Fitting a nanobody to the ribonuclease VapC

A protein surface that mixes charged side chains, nonpolar ones and exposed loop backbone poses a problem of compensation. Every polar group that a binder covers gives up water and needs a new partner, while nonpolar groups must be matched in shape. The site considered here, on the ribonuclease VapC from an unclassified Methanothrix, is such a surface, and the binder is a nanobody of 121 residues. All structures and binding effects below are predictions, obtained by evaluating computer-modelled interfaces, and none has been measured.

The target sequence is: MIVIDTSVLIDALHRKEAALRKIRELEMKGETLCTTQINVLELYKGAYSPSKSEAALEKVKKLLKAFVVLTIDEDACDIFGELSPELRRRGEAIGDFDELIASIALANEAAILSGDSHFRRVPGLKAVLL

The starting nanobody is: QVQLVESGGGLVQPGGSLRLSCAASGISITMAVAGWYRQAPGKQRELVARSVGDSITNYADSVKGRFTISRDNDKSTVYLQMNSLKPEDTAVYYCNIYTTDPGGLEEYDSWGQGTQVTVSS

Structure prediction before any mutation:
């Protein structure tokens, strides 16, 4: 199980070869392709910026049909409650949204695929960097 | 250098208890994913218990309610409390710790050498 982060999803929407090739590689290896509700929120924010684009939103909705969308459950809440203060104590905070994404991934025993190396600051999370 | 040393195995009668310890040196276990695995002769290594930091735990169905994983971050030690032991629990038990160092520069997926648990009448 692997969570595809927003940066990689955006690259896939823009048909960037590296992102498409990596996602296909993971699917062919039998990985369950996931993302999170937080990543969905970020994609929707993009589809309304600078103003609502119906075409962009339809592309986002079509893309998301290929992924299992993971939610914030009680396990993710517990992990976030432990993780976020610990990262702040270390001076290694990665931001609330990325900490939520990491917490959801950990709750589901998932790795993450991201272009953001900050996810490697999360001690228990397997991060594959694109 | 990272080392994991398991201890607390031994011979016990059915219904007995053991507490396994996994002492980690050279890494922090705070927010690490820790697991206990076991391997019986002629079988594949299987997950027994897993934790993510102090927040969540997962158990194999065969050990639920009998085994408890725990940790002491200050001592860099992971524990497995095994109660109501059965002959089918006989195996070599291995500790696994997955984490990264501060700043995320190095990834550690570390295994101990194993400790034997034997349950016989």
């Amino acid at each position: 199980m692997i969570v595809i982060d927003t940066s990689v999803l955006i690259d896939a929407l823009h048909r960037k070869e590296a992102a498409l090739r990596k996602i296909r590689e993971l699917e062919m290896k039998g990985e369950t392709l996931c993302t999170t509700q937080i990543n969905v929120l970020e994609l929707y924010k993009g589809a309304y910026s600078p103003s609502k684009s119906e075409a962009a939103l339809e592309k986002v909705k079509k893309l998301l049909k290929a992924f299992v969308v993971l939610t914030i459950d009680e396990d993710a809440c517990d992990i976030f409650g432990e993780l976020s203060p610990e990262l702040r104590r270390r001076g290694e905070a990665i931001g609330d949204f990325d900490e939520l994404i990491a917490s959801i991934a950990l709750a589901n025993e998932a790795a993450i695929l991201s272009g953001d190396s900050h996810f490697r600051r999360v001690p228990g999370l397997k991060a594959v960097l694109l | 250098q990272v080392q994991l040393v398991e201890s607390g195995g031994g011979l016990v009668q059915p219904g007995g208890s053991l507490r396994l310890s996994c002492a980690a040196s050279g890494i922090s276990i705070t927010m690490a994913v820790a697991g206990w695995y076991r391997q019986a002769p002629g079988k594949q290594r299987e997950l027994v218990a897993r934790s993510v930091g102090d927040s969540i735990t997962n158990y194999a169905d065969s050990v639920k309610g009998r085994f408890t994983i725990s940790r002491d971050n200050d001592k860099s030690t992971v524990y497995l409390q095994m109660n109501s032991l059965k002959p089918e629990d006989t195996a070599v038990y291995y500790c696994n710790i997955y984490t990264t160092d501060p700043g995320g520069l190095e990834e550690y997926d570390s295994w101990g050498q194993g400790t034997q648990v034997t349950v016989s009448s």

Residues are numbered sequentially along each chain, without an antibody numbering scheme. Each mutant is made from the best design so far, called the reference, and compared with it. The starting nanobody, which has no reliably modelled position on the target, is the first reference.

The first mutant changes proline 102 to glutamate in CDR3, the third of the nanobody's binding loops, and is predicted to gain affinity. A defined complex now emerges, with Glu102 lying against the target's Arg90, although it also comes near the like charge of the target's Glu92. An acid beside an arginine is plausible chemistry, and removing proline frees the backbone, but without an earlier pose these effects cannot be separated. This mutant becomes the reference.

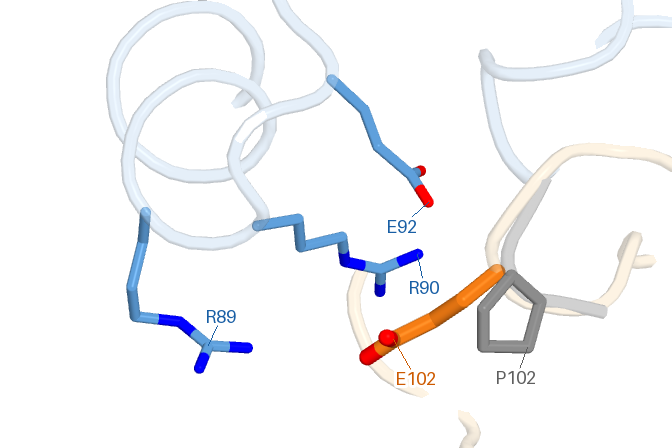
Proline 102 to glutamate near the target's Arg89, Arg90 and Glu92, with the old side chain gray, the new one orange and target residues blue. In every panel, a dashed line is a polar contact in that particular model; the text follows the consensus of the predictions, so the two can differ.

With arginine 50 changed to valine in CDR2, the modelled hold on the target is far looser. In the reference, Arg50 rests against the target's Glu109 and forms a salt bridge with it; the mutant has no dependable pose. Valine is short and uncharged, so the likely cause is the loss of a charge pair that helps locate the binder. Arg50 stays.

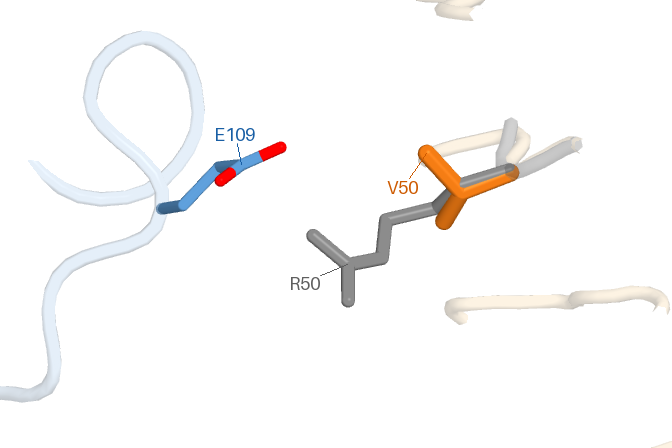
Arginine 50 to valine beside the target's Glu109, with the mutant laid onto the reference pose.

When threonine 100 is changed to asparagine in CDR3, predicted affinity rises. Thr100 hydrogen bonds to the backbone of the target's Arg120. Asn100 instead packs against Arg120 and Pro123, hydrogen bonds to the backbone of Val122, Pro123 and Leu125, and pairs its own backbone with that of Pro123. The binder's Met31 also gains a backbone hydrogen bond with the target's Gly124. An amide both donates and accepts hydrogen bonds and reaches farther than threonine's hydroxyl, which probably suits it to this loop. The substitution is kept.

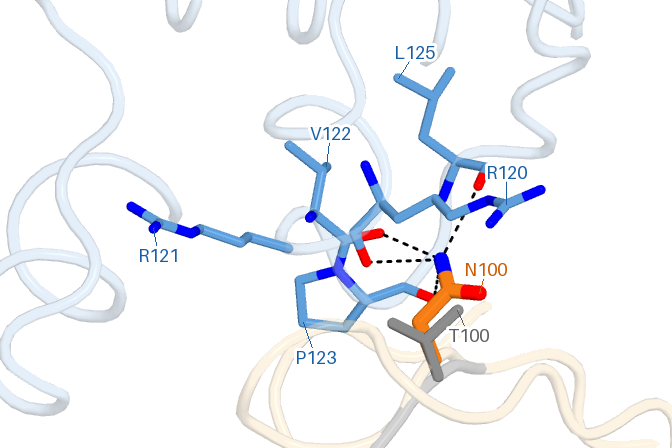
Threonine 100 to asparagine beside the target's Arg120, Arg121, Val122, Pro123 and Leu125.

Changing aspartate 54 to serine in CDR2 leaves computed binding essentially unaffected. Asp54 uses its backbone to hydrogen bond to the target's Glu82, at the price of bringing like charges together. Ser54 keeps that bond, removes the repulsion and adds a hydrogen bond to Glu82. Elsewhere, the binder's Met31 gains contact with the target's Ile79, and its Asn58 bonds to Glu109, but its Ser55 loses its bonds to Glu82. The gains and losses appear to cancel, and the reference is unchanged.

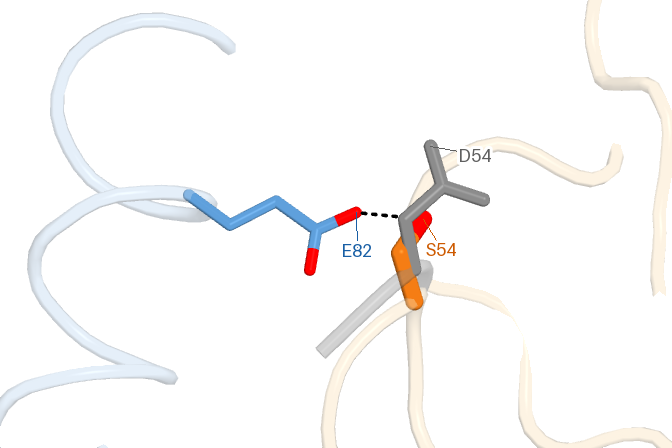
Aspartate 54 to serine beside the target's Glu82.

The predicted outcome of asparagine 58 to lysine in CDR2, together with tyrosine 98 to phenylalanine in CDR3, is a gain in binding. Asn58 only grazes the target's Glu109, whereas the longer, positive Lys58 forms a salt bridge with it. Phe98 covers the target's Gly124, Leu125 and Lys126 as tyrosine does, suggesting that the hydroxyl is dispensable. The salt bridge is the more visible change, but neither substitution is tested alone, so the credit belongs to the pair. Both are carried forward.

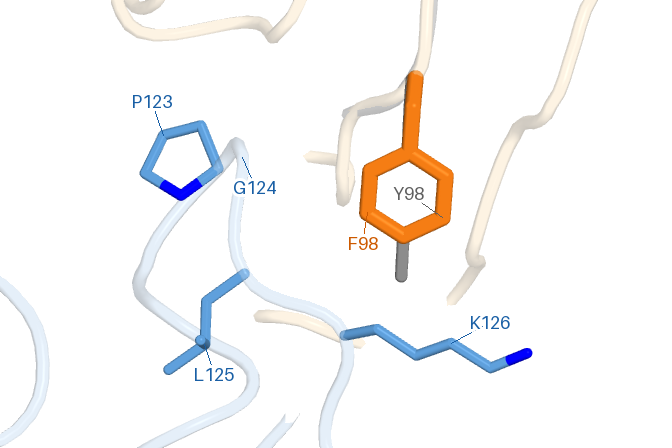
Tyrosine 98 to phenylalanine beside the target's Pro123, Gly124, Leu125 and Lys126.

The mutant that returns asparagine 100 to threonine is predicted to lose affinity. The hydrogen bonds to the target's Val122, Pro123 and Leu125 give way to the earlier bond with the Arg120 backbone. The binder's Met31 also loses its backbone bond with Gly124, and its Thr99 loses a bond to the Pro123 backbone. Asn100 thus seems to hold its neighbours in register with the target loop, and it is retained.

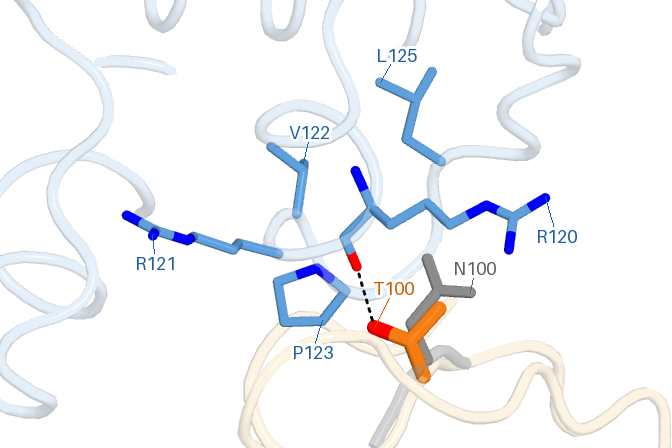
Asparagine 100 to threonine beside the target's Arg120, Arg121, Val122, Pro123 and Leu125.

With glycine 53 changed to asparagine in CDR2 and asparagine 100 to methionine in CDR3, the computed hold is much looser than that of the reference. No trustworthy pose remains. Methionine cannot reproduce the amide's hydrogen bonds to the target loop, and a side chain at position 53, where glycine just brushes the target's Glu82, may crowd the helix. Either could be responsible, and neither is adopted.

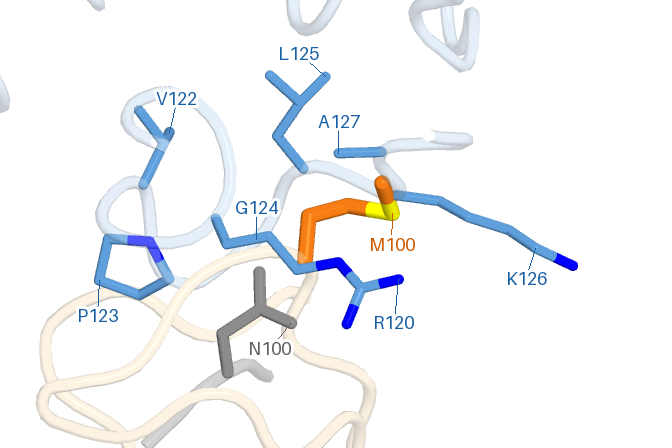
Asparagine 100 to methionine, laid onto the reference pose beside the target's Arg120 and Val122 through Ala127.

For threonine 99 to tyrosine in CDR3, predicted affinity falls sharply. Thr99 hydrogen bonds to the backbone of the target's Pro123, and with tyrosine the binder can no longer be placed with confidence. Both residues carry a hydroxyl, but tyrosine holds it at the end of a large ring, probably too far out to make the same bond. Thr99 remains.

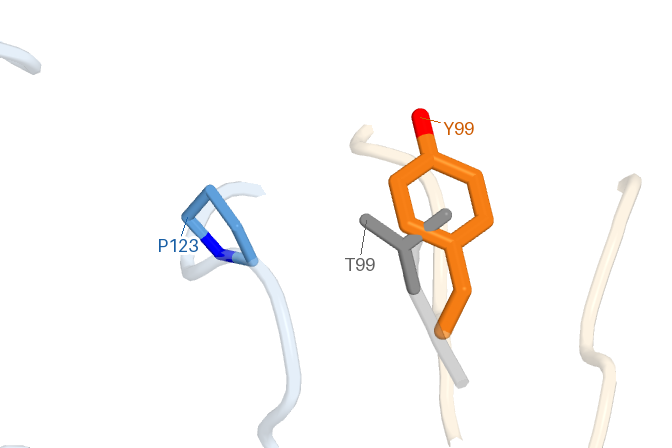
Threonine 99 to tyrosine beside the target's Pro123.

Under the substitution of glycine 103 to histidine in CDR3, modelled binding is about the same. Gly103 hydrogen bonds to the target's Glu92 through its backbone, and His103 also bonds to Glu92. Exchanging one hydrogen bond for another to the same partner apparently offers little, and the reference keeps its glycine.

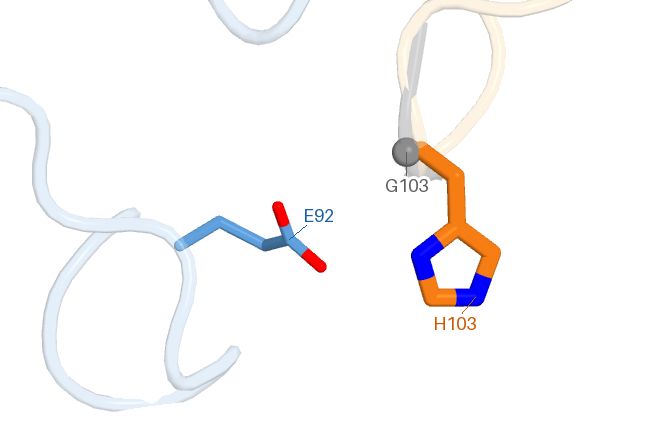
Glycine 103 to histidine beside the target's Glu92.

The expected result of isoleucine 56 to asparagine in CDR2 is improved binding. Ile56 lies against the target's Asp75 and Ile79, setting a hydrocarbon next to a carboxylate. Asn56 preserves the contact with Ile79 and hydrogen bonds to Asp75, while the binder's Lys58 gains a bond to the backbone of the target's Ala107. The amide presumably compensates the acid for lost water, as isoleucine cannot. This mutant becomes the reference.

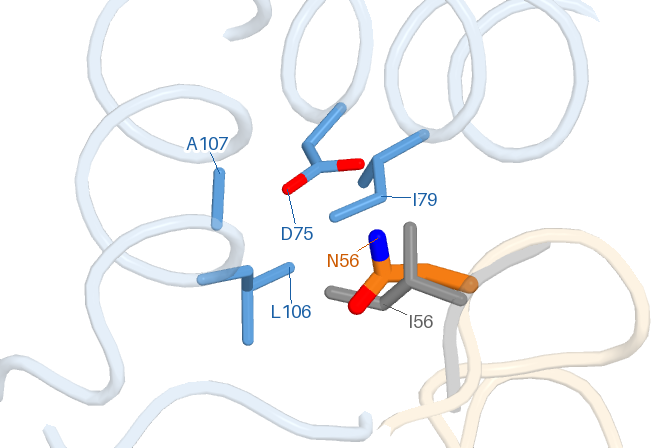
Isoleucine 56 to asparagine near the target's Asp75, Ile79, Leu106 and Ala107.

The mutant with methionine 31 changed to phenylalanine in CDR1 is predicted to lose much of its affinity. Met31 fits among the target's Glu82, Leu83, Glu86 and Pro123. Phe31 trades the contact with Glu86 for one with Ile79 and keeps the rest, including the backbone bond with Gly124. So modest a change in contacts does not explain so large a loss, though a rigid ring may fit between helix and loop less well than a flexible chain. Met31 stays.

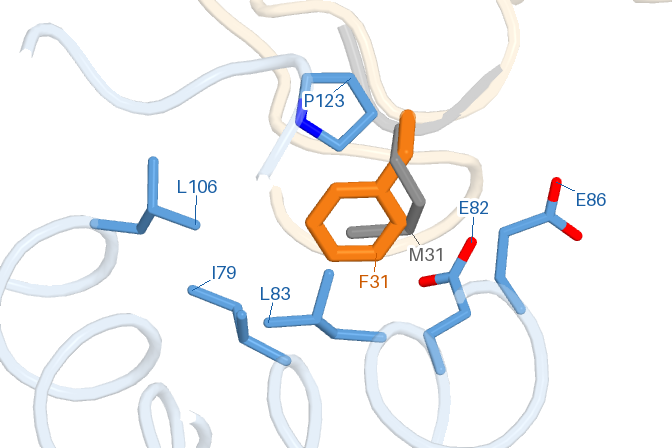
Methionine 31 to phenylalanine among the target's Ile79, Glu82, Leu83, Glu86, Leu106 and Pro123.

With serine 28 changed to leucine in CDR1 and glycine 103 to arginine in CDR3, the modelled hold is neither firmer nor looser. Ser28's slight contact with the target's Arg90 and Gly103's bond to Glu92 disappear, and neither new residue finds a lasting partner. In return, the backbone of the binder's Thr30 bonds to Arg90, and its Glu102 is no longer close to Glu92. These shifts seem to balance, and the reference stands.

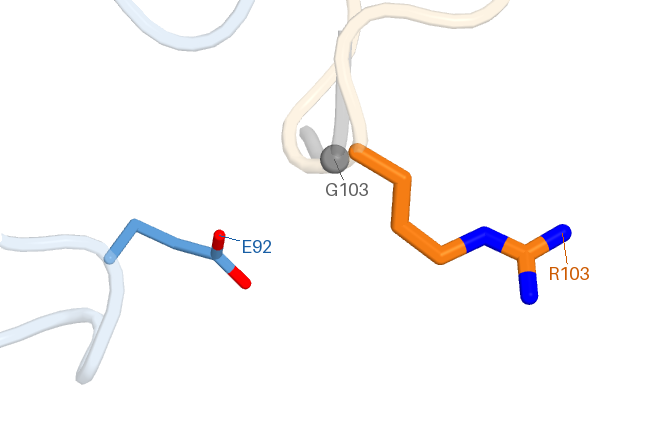
Glycine 103 to arginine near the target's Glu92.

For aspartate 54 to glutamate in CDR2, combined with leucine 105 to arginine in CDR3, predicted affinity rises. Glu54 keeps both the backbone bond to the target's Glu82 and the nearby like charge, and position 105 has no persistent target contact before or after. The contacts therefore do not explain the gain, nor can it be assigned to either substitution. Both enter the reference.

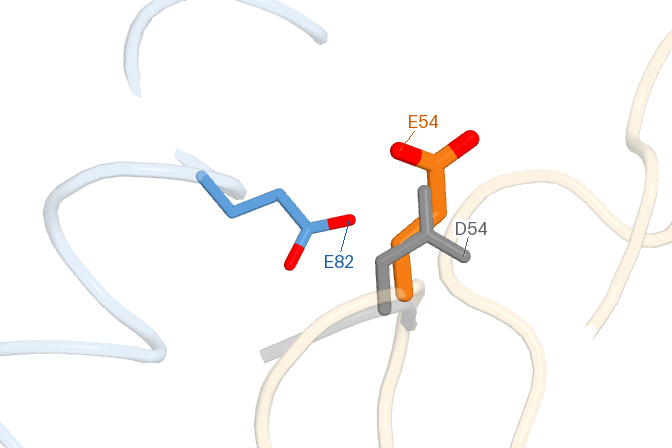
Aspartate 54 to glutamate beside the target's Glu82.

Under glycine 53 to valine in CDR2, with glycine 104 to alanine in CDR3, computed binding is far worse. Val53 presses against the target's Ile79 and Glu82, where glycine scarcely reaches Glu82, while Ala104 loses glycine's faint contact with Arg120 and Arg121. The binder also loses the packing of Met31 on Glu82, the salt bridge from Lys58 to Glu109 and the bond from Thr99 to Pro123. Added bulk may displace the binder or reshape its loops, though the two substitutions cannot be separated. Both glycines are retained.

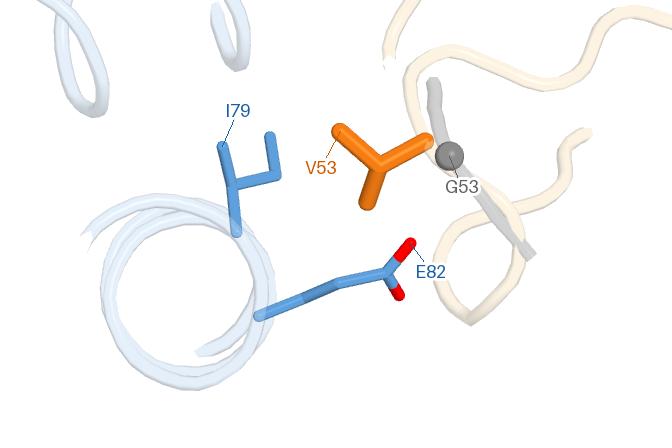
Glycine 53 to valine beside the target's Ile79 and Glu82.

The predicted outcome of arginine 50 to phenylalanine in CDR2, with phenylalanine 98 to aspartate in CDR3, is a large loss of binding, and no credible pose survives. Phe50 cannot form a salt bridge with the target's Glu109, and Asp98 puts a small, charged group where a ring covered Gly124, Leu125 and Lys126. Since replacing Arg50 with valine is by itself enough to lose the pose, the cost of Asp98 is uncertain. Neither is kept.

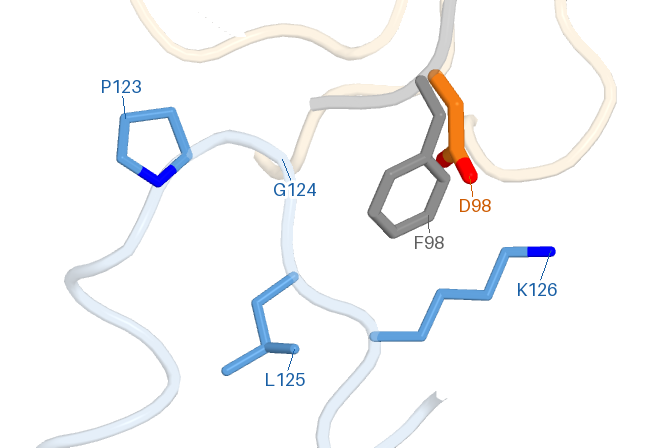
Phenylalanine 98 to aspartate, laid onto the reference pose beside the target's Pro123, Gly124, Leu125 and Lys126.

The best design overall is the mutant that introduces Glu54 and Arg105, and it inherits Asn56, Lys58, Phe98, Asn100 and Glu102. It is predicted to bind far better than the starting nanobody, through a confidently modelled interface.

Its sequence is: QVQLVESGGGLVQPGGSLRLSCAASGISITMAVAGWYRQAPGKQRELVARSVGESNTKYADSVKGRFTISRDNDKSTVYLQMNSLKPEDTAVYYCNIFTNDEGGREEYDSWGQGTQVTVSS

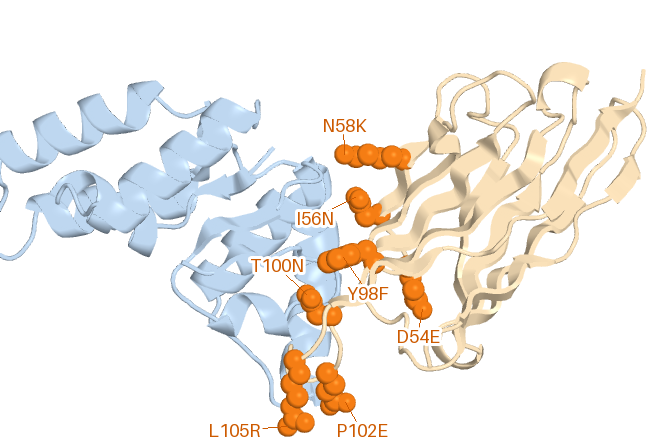
The whole final complex, with the target pale blue, the binder pale orange and side chains that differ from the start as orange spheres.

The predictions favor a binder that answers each part of this site with its own chemistry. The target's Glu109 calls for long, positive side chains, supplied by Arg50 and Lys58, and in the final model Lys58 also pairs with Asp75. Where Asp75 adjoins Ile79, an amide at binder position 56 is preferred to a hydrocarbon. The target loop from Val122 to Lys126 is best met by compact hydrogen-bonding residues, Thr99 and especially Asn100, with an aromatic ring at position 98 lying across it. Between that loop and the helix bearing Glu82, Leu83 and Glu86, the flexible Met31 is favored.

Positions 54 and 103 appear more tolerant, and acids at 54 and 102 are accepted despite nearby like charges. The predictions argue against removing the charge at 50, replacing the amide at 100 or placing rings at 31 or 99. With less certainty, because those substitutions come only in pairs, they also discourage an acid at 98 and side chains in place of Gly53 and Gly104.